Designing a minibinder against a putative thioesterase domain

The target, a putative thioesterase domain-containing protein from Gammaproteobacteria: MDTQIDEADWLEHTLTTDIPLGGAMALSVSRLDTEGVELTLPLEPSINDKGTAFGGALASAMILAGWSLPRLLLRRANIDADLVIGRCDIRFIAPVGQSFRATCRWPDEAAVQAFLARLRDRGRASLVLEPELRVGDKVAATLSAKYAALMRDSEGKADA

The starting binder, 64 residues long: MSLFDQLLALARRKVAGKPEEDRPVIIEAMLERYARSQGIPVDAAVQAEIEAWAARILEEIRRQ

Structure prediction before any mutation:
Amino acid sequence: MDTQIDEADWLEHTLTTDIPLGGAMALSVSRLDTEGVELTLPLEPSINDKGTAFGGALASAMILAGWSLPRLLLRRANIDADLVIGRCDIRFIAPVGQSFRATCRWPDEAAVQAFLARLRDRGRASLVLEPELRVGDKVAATLSAKYAALMRDSEGKADA
Amino acid sequence: MSLFDQLLALARRKVAGKPEEDRPVIIEAMLERYARSQGIPVDAAVQAEIEAWAARILEEIRRQ
């Protein structure tokens, strides 16, 4: 309990304070557990002129949900690395006219261990994650995104 | 202090500086995370309780 609550509080602070756009979208971490992460966002900060959510806000929410998981892996492993997004493939399925959730599942354990091992061995590694944008029980958008971690102390191990 | 008072204090911190329109969703998300931290799955019945608690908390925040 203590570790889980600390992690979710740390993540929410990171996403809303260290990333000011997350604060502007009023996101909350509504779930963080062994299955993944869920970010909940009210509609109003993200509204467009038609009363639905701006597509860029939906994309940002999904990007942040996906970013959260490798960020937590780095924190748990005490690895000092930069984490950046590379390629993104977004699909907008339905308009969003209410509060919404961005969710992302943990990769399987083999993928997690391979990511950490490569990062330690090569100074860089990547993960592909597939967040979803949900309204109630419906998927309103999907993202496939590649996140890259680069160790800040990469002397002699610059390629991944 | 009562559970209500503890959750009220947390809710005040989370909604500080947020527009009124955003506050119900923020409080509901807070309560969902609390319920899960207590081992309570968030099914339809629990969601109804969360909505009721959020409304009470929001009412109290508005009163003060």
């Amino acid at each position: 309990m203590d570790t889980q609550i600390d992690e979710a509080d740390w993540l929410e602070h990171t996403l809303t304070t260290d990333i000011p756009l997350g604060g502007a979208m009023a996101l909350s971490v509504s779930r963080l557990d062994t299955e993944g992460v869920e970010l909940t966002l009210p509609l109003e900060p993200s509204i467009n002129d038609k009363g639905t959510a701006f597509g860029g806000a939906l994309a940002s929410a999904m990007i942040l949900a996906g970013w959260s998981l490798p960020r937590l892996l780095l924190r748990r492993a005490n690895i000092d690395a930069d984490l950046v997004i590379g390629r993104c493939d977004i699909r907008f399925i339905a308009p969003v006219g209410q509060s919404f959730r961005a969710t992302c599942r943990w990769p399987d354990e083999a993928a997690v261990q391979a990511f950490l091992a490569r990062l330690r061995d090569r100074g860089r590694a990547s993960l592909v994650l597939e967040p979803e944008l949900r309204v109630g029980d419906k998927v309103a958008a999907t993202l496939s995104a590649k996140y890259a971690a680069l160790m800040r102390d990469s002397e002699g191990k610059a390629d991944a | 202090m009562s559970l209500f008072d503890q959750l009220l204090a947390l809710a005040r911190r989370k909604v500080a500086g947020k527009p009124e329109e955003d506050r119900p969703v923020i409080i509901e998300a807070m309560l969902e995370r609390y319920a899960r931290s207590q081992g309570i799955p968030v099914d339809a019945a629990v969601q109804a309780e969360i909505e009721a608690w959020a409304a009470r908390i929001l009412e109290e925040i508005r009163r003060q």

The target site runs from a helix bearing Ala8, Asp9 and Glu12, across strands carrying Val29, Ser30, Arg31, Glu38, Thr40 and Arg101, to loops containing Gly23, Ala26, Pro42, Glu44, Pro45 and Ser99. The binder faces it mainly with helix 2.

All structures and outcomes here are computed predictions, and none has been confirmed by experiment. Each design is made from and compared with the reference, the best design so far, which is initially the starting binder.

1. Q: Binder Arg36, in helix 2, hydrogen-bonds to the backbone of target Ser30, lies against Arg31 and forms a salt bridge with Glu38, though it shares the charge of nearby Arg31 and Arg101. What does Arg36Ala do? A: The design ranks lower. It has no reliable modelled position, so its contacts are unknown, but arginine's interactions probably outweigh the repulsion.

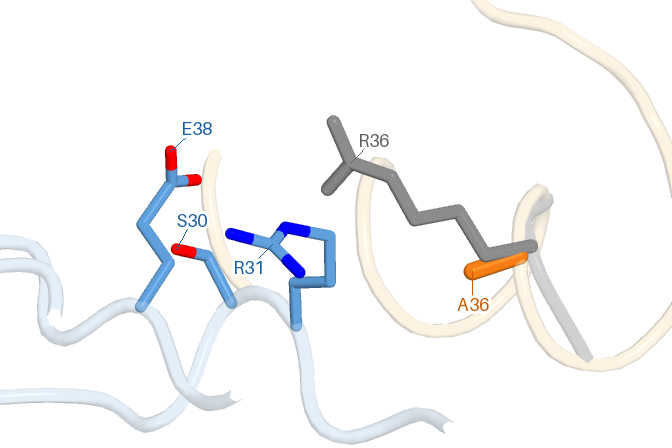
Arg36Ala overlaid on the reference pose, with the old side chain gray, the new one orange and target Ser30, Arg31 and Glu38 blue. In every panel, a dashed line is a polar contact in that particular model; the text follows the consensus of the predictions, so the two can differ.

2. Q: In binder helix 2, Val25 rests on target Pro42 and Ser99. Binder Arg33 forms salt bridges with target Asp9 and Glu12 and hydrogen bonds to the backbones of Ala8 and Val29. How does Val25Ala+Arg33Tyr fare? A: It is predicted to bind worse, and its placement is uncertain. Reduced packing, lost charge pairing or both could be responsible.

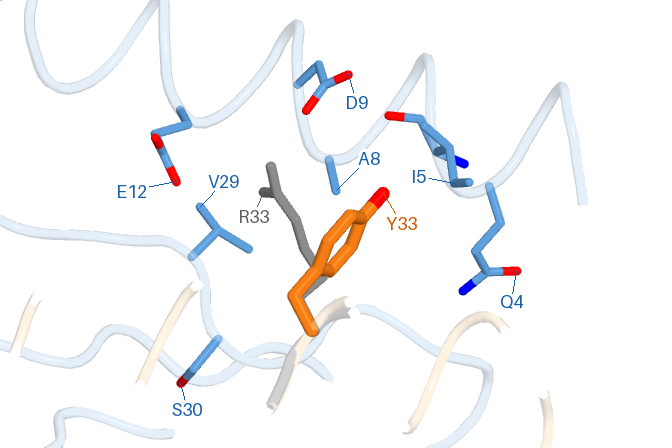
Arg33Tyr overlaid on the reference pose, near target Ala8, Asp9, Glu12 and Val29.

3. Q: Binder Leu10, in helix 1, makes no consistent contact with the target. What comes of Leu10Arg? A: A predicted gain, and this design becomes the reference. Arg10 forms a salt bridge with target Asp9, suggesting that a long, positive side chain can reach and complement the acidic helix.

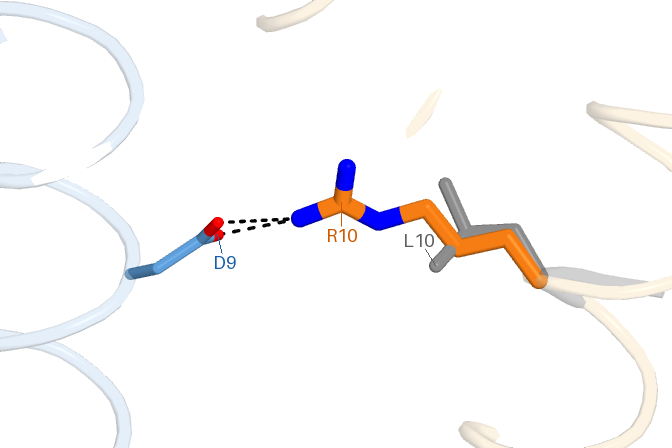
Leu10Arg beside target Asp9.

4. Q: Binder Arg36 still hydrogen-bonds to the backbone of target Ser30 and lies against the similarly charged Arg31. How does Arg36Tyr compare? A: It ranks far lower, with no dependable model of the complex. Since alanine also loses here, the position may need arginine's flexible reach and hydrogen-bond donors more than bulk alone.

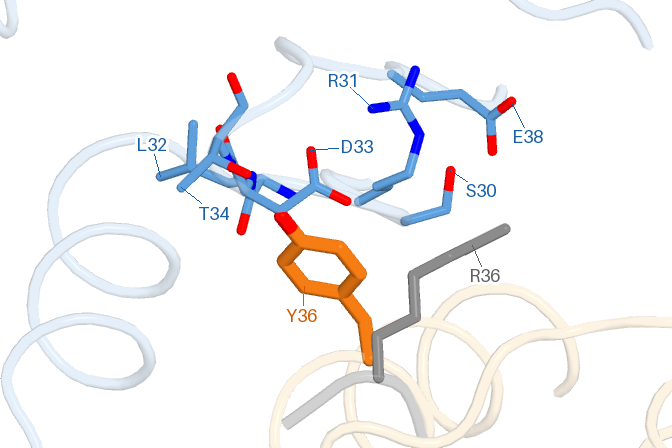
Arg36Tyr overlaid on the reference pose, near target Ser30, Arg31 and Glu38.

5. Q: Lys18, in a binder loop, only grazes target Gly23 in the reference, while binder Val25 sits on target Pro42 and Ser99. What follows from Lys18Tyr+Val25Thr? A: A large predicted loss. The calculation cannot place the binder securely, and this design alone does not tell us which substitution is responsible.

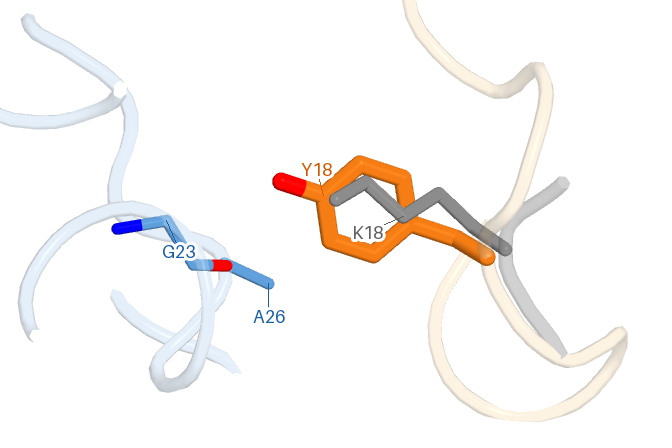
Lys18Tyr overlaid on the reference pose, with target Gly23 and Ala26.

6. Q: Binder Lys14, in helix 1, forms a salt bridge with target Glu12. Binder Asp22, in helix 2, touches target Pro42 and Pro45 near the equally negative Glu44. Where does Lys14Thr+Asp22Tyr rank? A: Lower than the reference, with its contacts unresolved. Threonine cannot keep the salt bridge, which is a plausible cost, but the two effects are not separated.

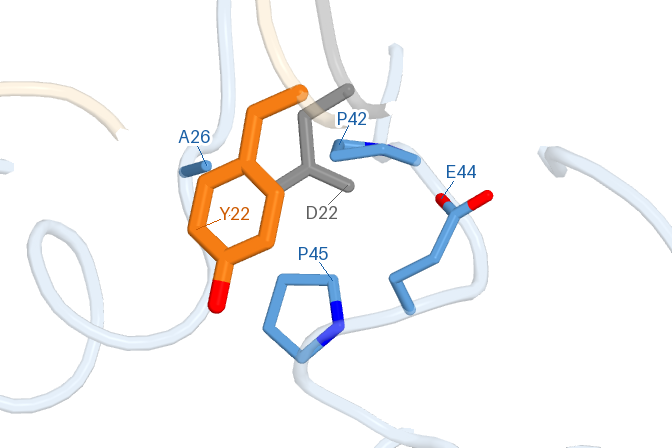
Asp22Tyr with target Ala26, Pro42, Glu44 and Pro45.

7. Q: Binder Lys18 brushes target Gly23, and binder Glu21, in helix 2, lies against target Glu44. What happens with Lys18Tyr+Glu21Ala? A: The design is predicted to bind far better and becomes the reference. Tyr18 hydrogen-bonds to the Gly23 backbone and packs against target Ala26, while Ala21 still touches Glu44. The ring may fit the target loop more closely, and removing an acid beside Glu44 may help too, so the credit belongs to the pair.

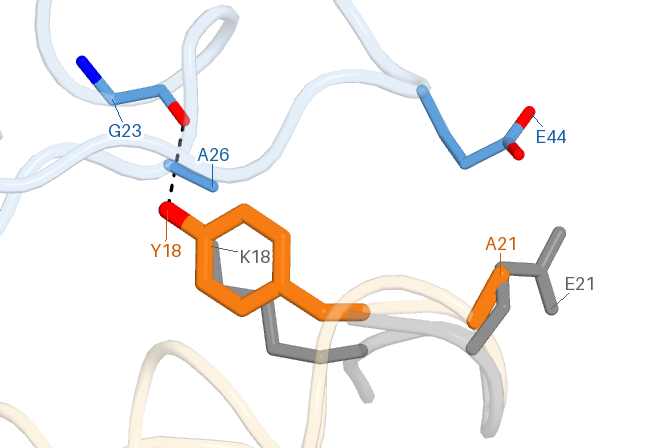
Lys18Tyr+Glu21Ala with target Gly23, Ala26 and Glu44.

8. Q: Binder Val25 still contacts target Pro42 and Ser99. What does Val25Thr do alone? A: The calculation strongly disfavors it and finds no trustworthy arrangement. Threonine has nearly valine's shape but swaps a methyl for a hydroxyl, so this spot appears to need a nonpolar surface. That could also account for the loss in design 5.

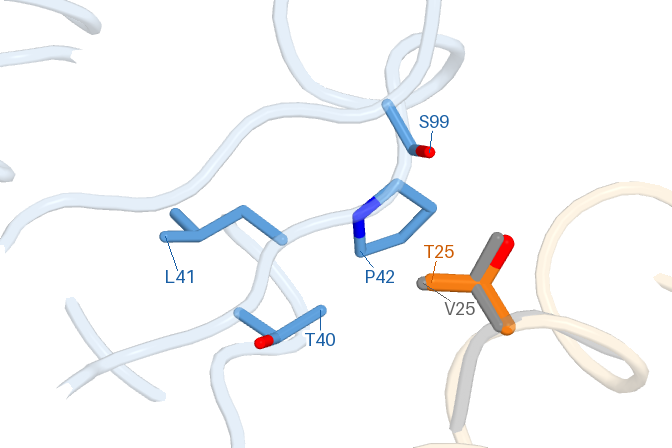
Val25Thr overlaid on the reference pose, with target Thr40, Leu41, Pro42 and Ser99.

9. Q: Binder Ala21 touches target Glu44. How does Ala21Arg fare? A: It ranks about the same, so alanine stays. Arg21 keeps the contact and adds a salt bridge with Glu44. The cost of ordering a flexible side chain and displacing water may cancel the attraction.

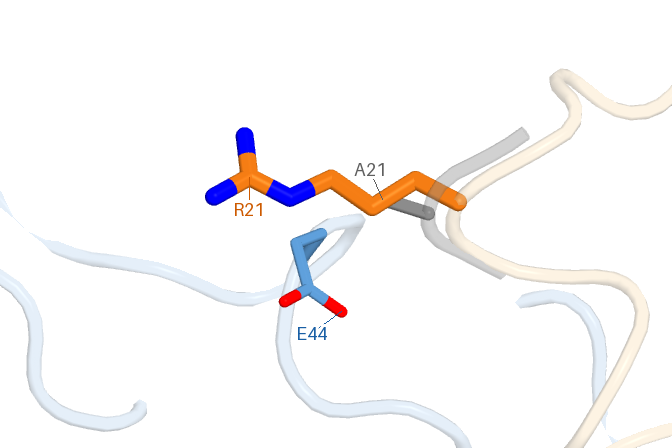
Ala21Arg beside target Glu44.

10. Q: Binder Asp22 rests on target Pro42 and Pro45, while Gln47, in binder helix 3, has no lasting target contact. What comes of Asp22Tyr+Gln47Arg? A: This design ranks higher and is the new reference. Tyr22 packs against both prolines and target Glu44, while Arg47 sits near the like charge of target Arg101. Aromatic rings often pack well on proline, making tyrosine the likelier contributor, though neither substitution is tested alone.

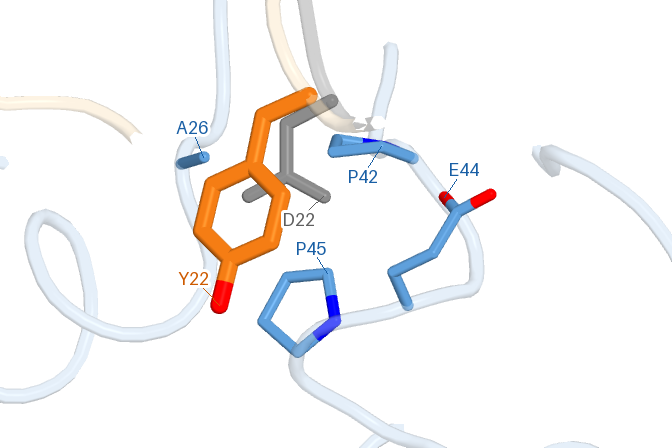
Asp22Tyr near target Ala26, Pro42, Glu44 and Pro45.

11. Q: Binder Arg13, in helix 1, has no regular partner on the target. What does Arg13Gln change? A: The prediction is essentially unchanged, and Arg13 is kept. Gln13 finds no partner either, as expected outside the interface. Binder Arg33 loses its packing against target Val29 without evident cost.

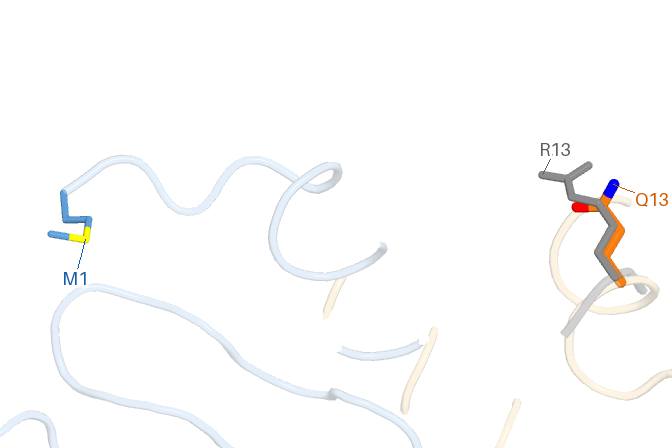
Arg13Gln with target Met1.

12. Q: Binder Lys14 pairs its charge with target Glu12. How does Lys14Tyr compare? A: It is predicted to bind far worse, and no clear binding geometry emerges. A neutral ring cannot replace the salt bridge, which suggests that the positive charge matters and fits the loss in design 6.

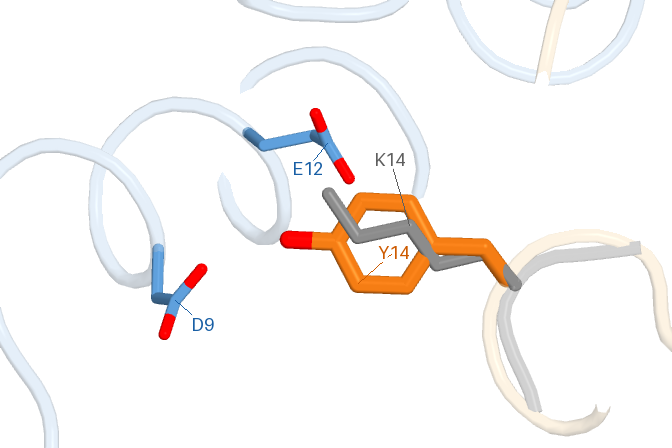
Lys14Tyr overlaid on the reference pose, with target Asp9 and Glu12.

13. Q: Binder Val25 lies on target Pro42 and Ser99, and binder Arg33 engages target Ala8, Asp9, Glu12, Val29 and Ser30. What follows from Val25Gln+Arg33Asp? A: The predicted loss is large, and the binder's position is left in doubt. Glutamine brings a polar group to an apparently nonpolar spot, and aspartate would face two acids. Either could be enough.

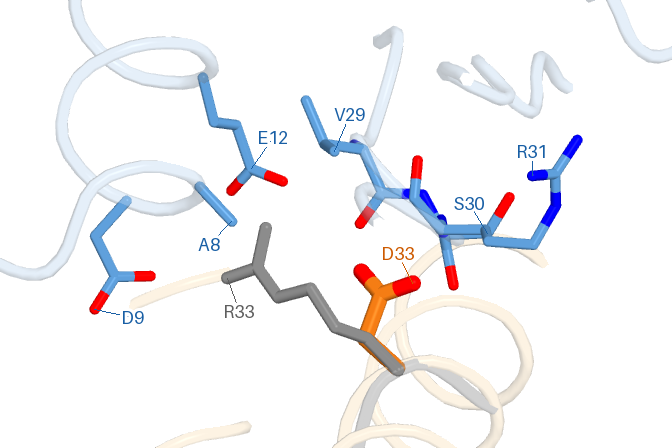
Arg33Asp overlaid on the reference pose, near target Ala8, Asp9, Glu12 and Val29.

14. Q: With binder Val25 seated against target Pro42 and Ser99, where does Val25Leu rank? A: It ranks lower. Leu25 keeps both contacts and adds target Thr40 and Leu41. Elsewhere, binder Arg10 loses its bridge to target Asp9, binder Ala21 leaves target Glu44, and binder Tyr22 trades target Pro42 for Ala26. The longer side chain seems to shift the binder, gaining local packing at the expense of other contacts.

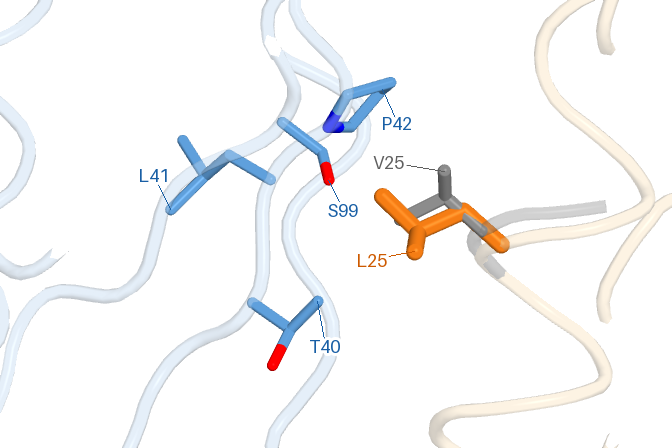
Val25Leu with target Thr40, Leu41, Pro42 and Ser99.

15. Q: Binder Glu32, in helix 2, forms a salt bridge with target Arg101 close to the acidic Glu38, and binder Arg33 links the target's helix and strand. What happens with Glu32Gly+Arg33Ile? A: It is strongly disfavored by the calculation. Gly32 only skims target Ser30. Ile33 packs against target Ala8, Ser30, Arg31 and Leu32 and keeps a backbone hydrogen bond to Ser30, but the salt bridges at both positions are gone. Nonpolar packing apparently cannot make up for them, even with a new bridge from binder Lys14 to target Asp9. Glycine may also loosen the helix.

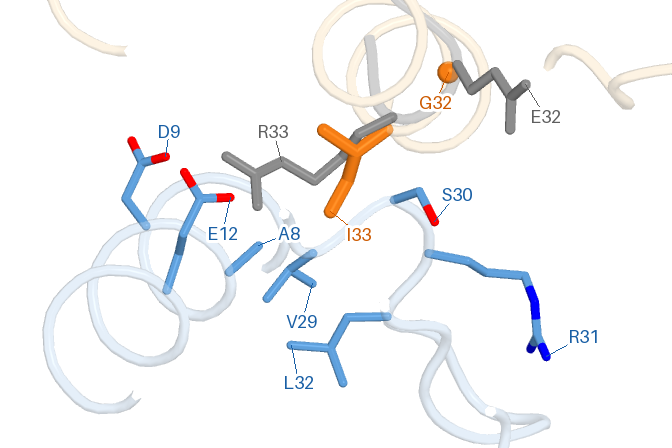
Glu32Gly+Arg33Ile near target Ala8, Asp9, Glu12, Ser30, Arg31 and Leu32.

16. Q: Binder Val25 meets target Pro42 and Ser99, and binder Ala29, one turn along helix 2, rests on target Thr40. How does Val25Ile+Ala29Tyr fare? A: It ranks far lower and cannot be positioned with confidence. Both side chains grow, so crowding against the target is a reasonable guess, though their shares are unknown.

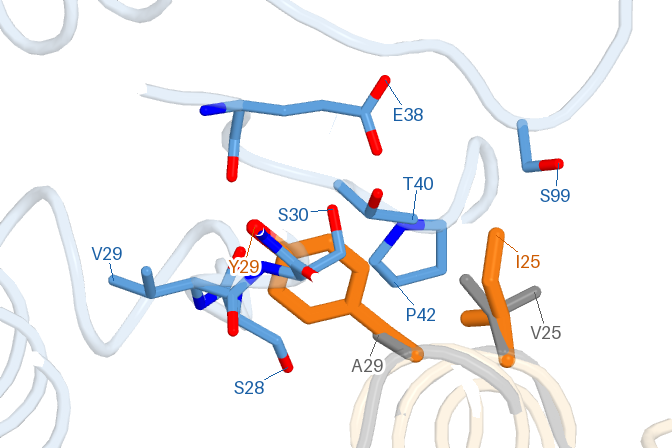
Val25Ile+Ala29Tyr overlaid on the reference pose, near target Ser30, Thr40, Pro42 and Ser99.

17. Q: Binder Lys14 bridges to target Glu12, and binder Ala29 touches target Thr40. What comes of Lys14Ala+Ala29Ile? A: A large predicted loss, with no reliable contacts to inspect. The missing charge at 14 and the added bulk at 29 are both plausible causes.

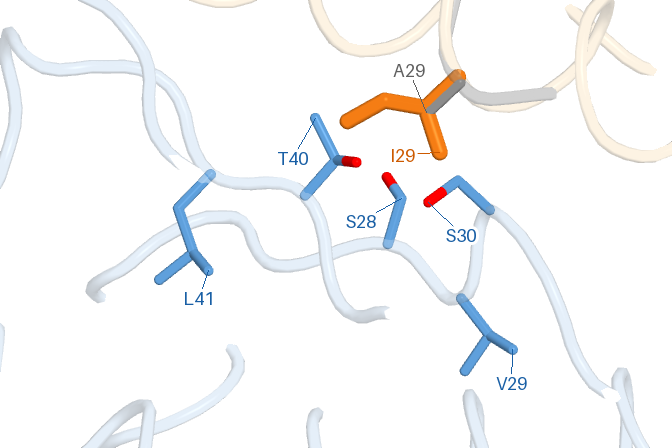
Ala29Ile overlaid on the reference pose, near target Ser28, Ser30 and Thr40.

18. Q: Binder Glu32 pairs with target Arg101, and binder Arg33 with target Asp9 and Glu12. What does Glu32Gln+Arg33His do? A: The design is predicted to bind far worse. Gln32 makes only glancing contact with target Ser30 and Glu38. His33 still packs against target Ala8 and Ser30 and keeps the backbone bond to Ser30, but lacks arginine's salt bridges and its hydrogen bonds to Ala8 and Val29. Polarity without the original charges and reach seems insufficient.

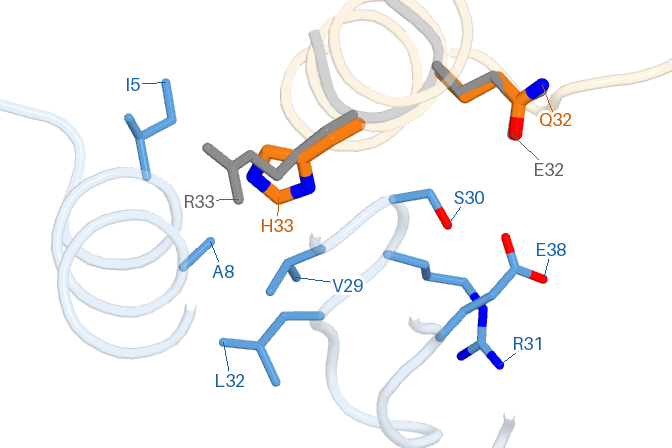
Glu32Gln+Arg33His near target Ala8, Val29, Ser30 and Glu38.

The best overall is design 10, carrying Leu10Arg+Lys18Tyr+Glu21Ala+Asp22Tyr+Gln47Arg. It ranks far higher than the starting binder, and its interface is predicted with confidence.

Its sequence: MSLFDQLLARARRKVAGYPEAYRPVIIEAMLERYARSQGIPVDAAVRAEIEAWAARILEEIRRQ

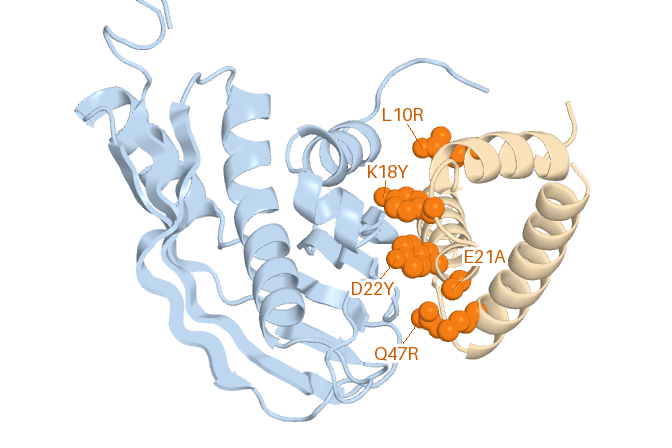
The whole final complex, with the target pale blue, the binder pale orange and the side chains that differ from the start as orange spheres.

The predictions favor a binder that presents positive side chains to target Asp9 and Glu12, through Arg10, Lys14 and Arg33. Binder Arg33 and Arg36 also hydrogen-bond to the target backbone, and binder Glu32 pairs with target Arg101. In the middle of the interface, the favored binder residues are compact and nonpolar: Val25 against target Pro42 and Ser99, and Ala29 against target Thr40. Over the target loops, the best design places tyrosines at 18 and 22, while position 21 accepts alanine or arginine. The evidence for binder positions 18, 22, 29, 32 and 33 comes only from paired substitutions, and Arg47 has no demonstrated benefit of its own.

The predictions argue against removing the positive charges at binder positions 14, 33 and 36, making position 25 polar or larger, and probably adding bulk at 29.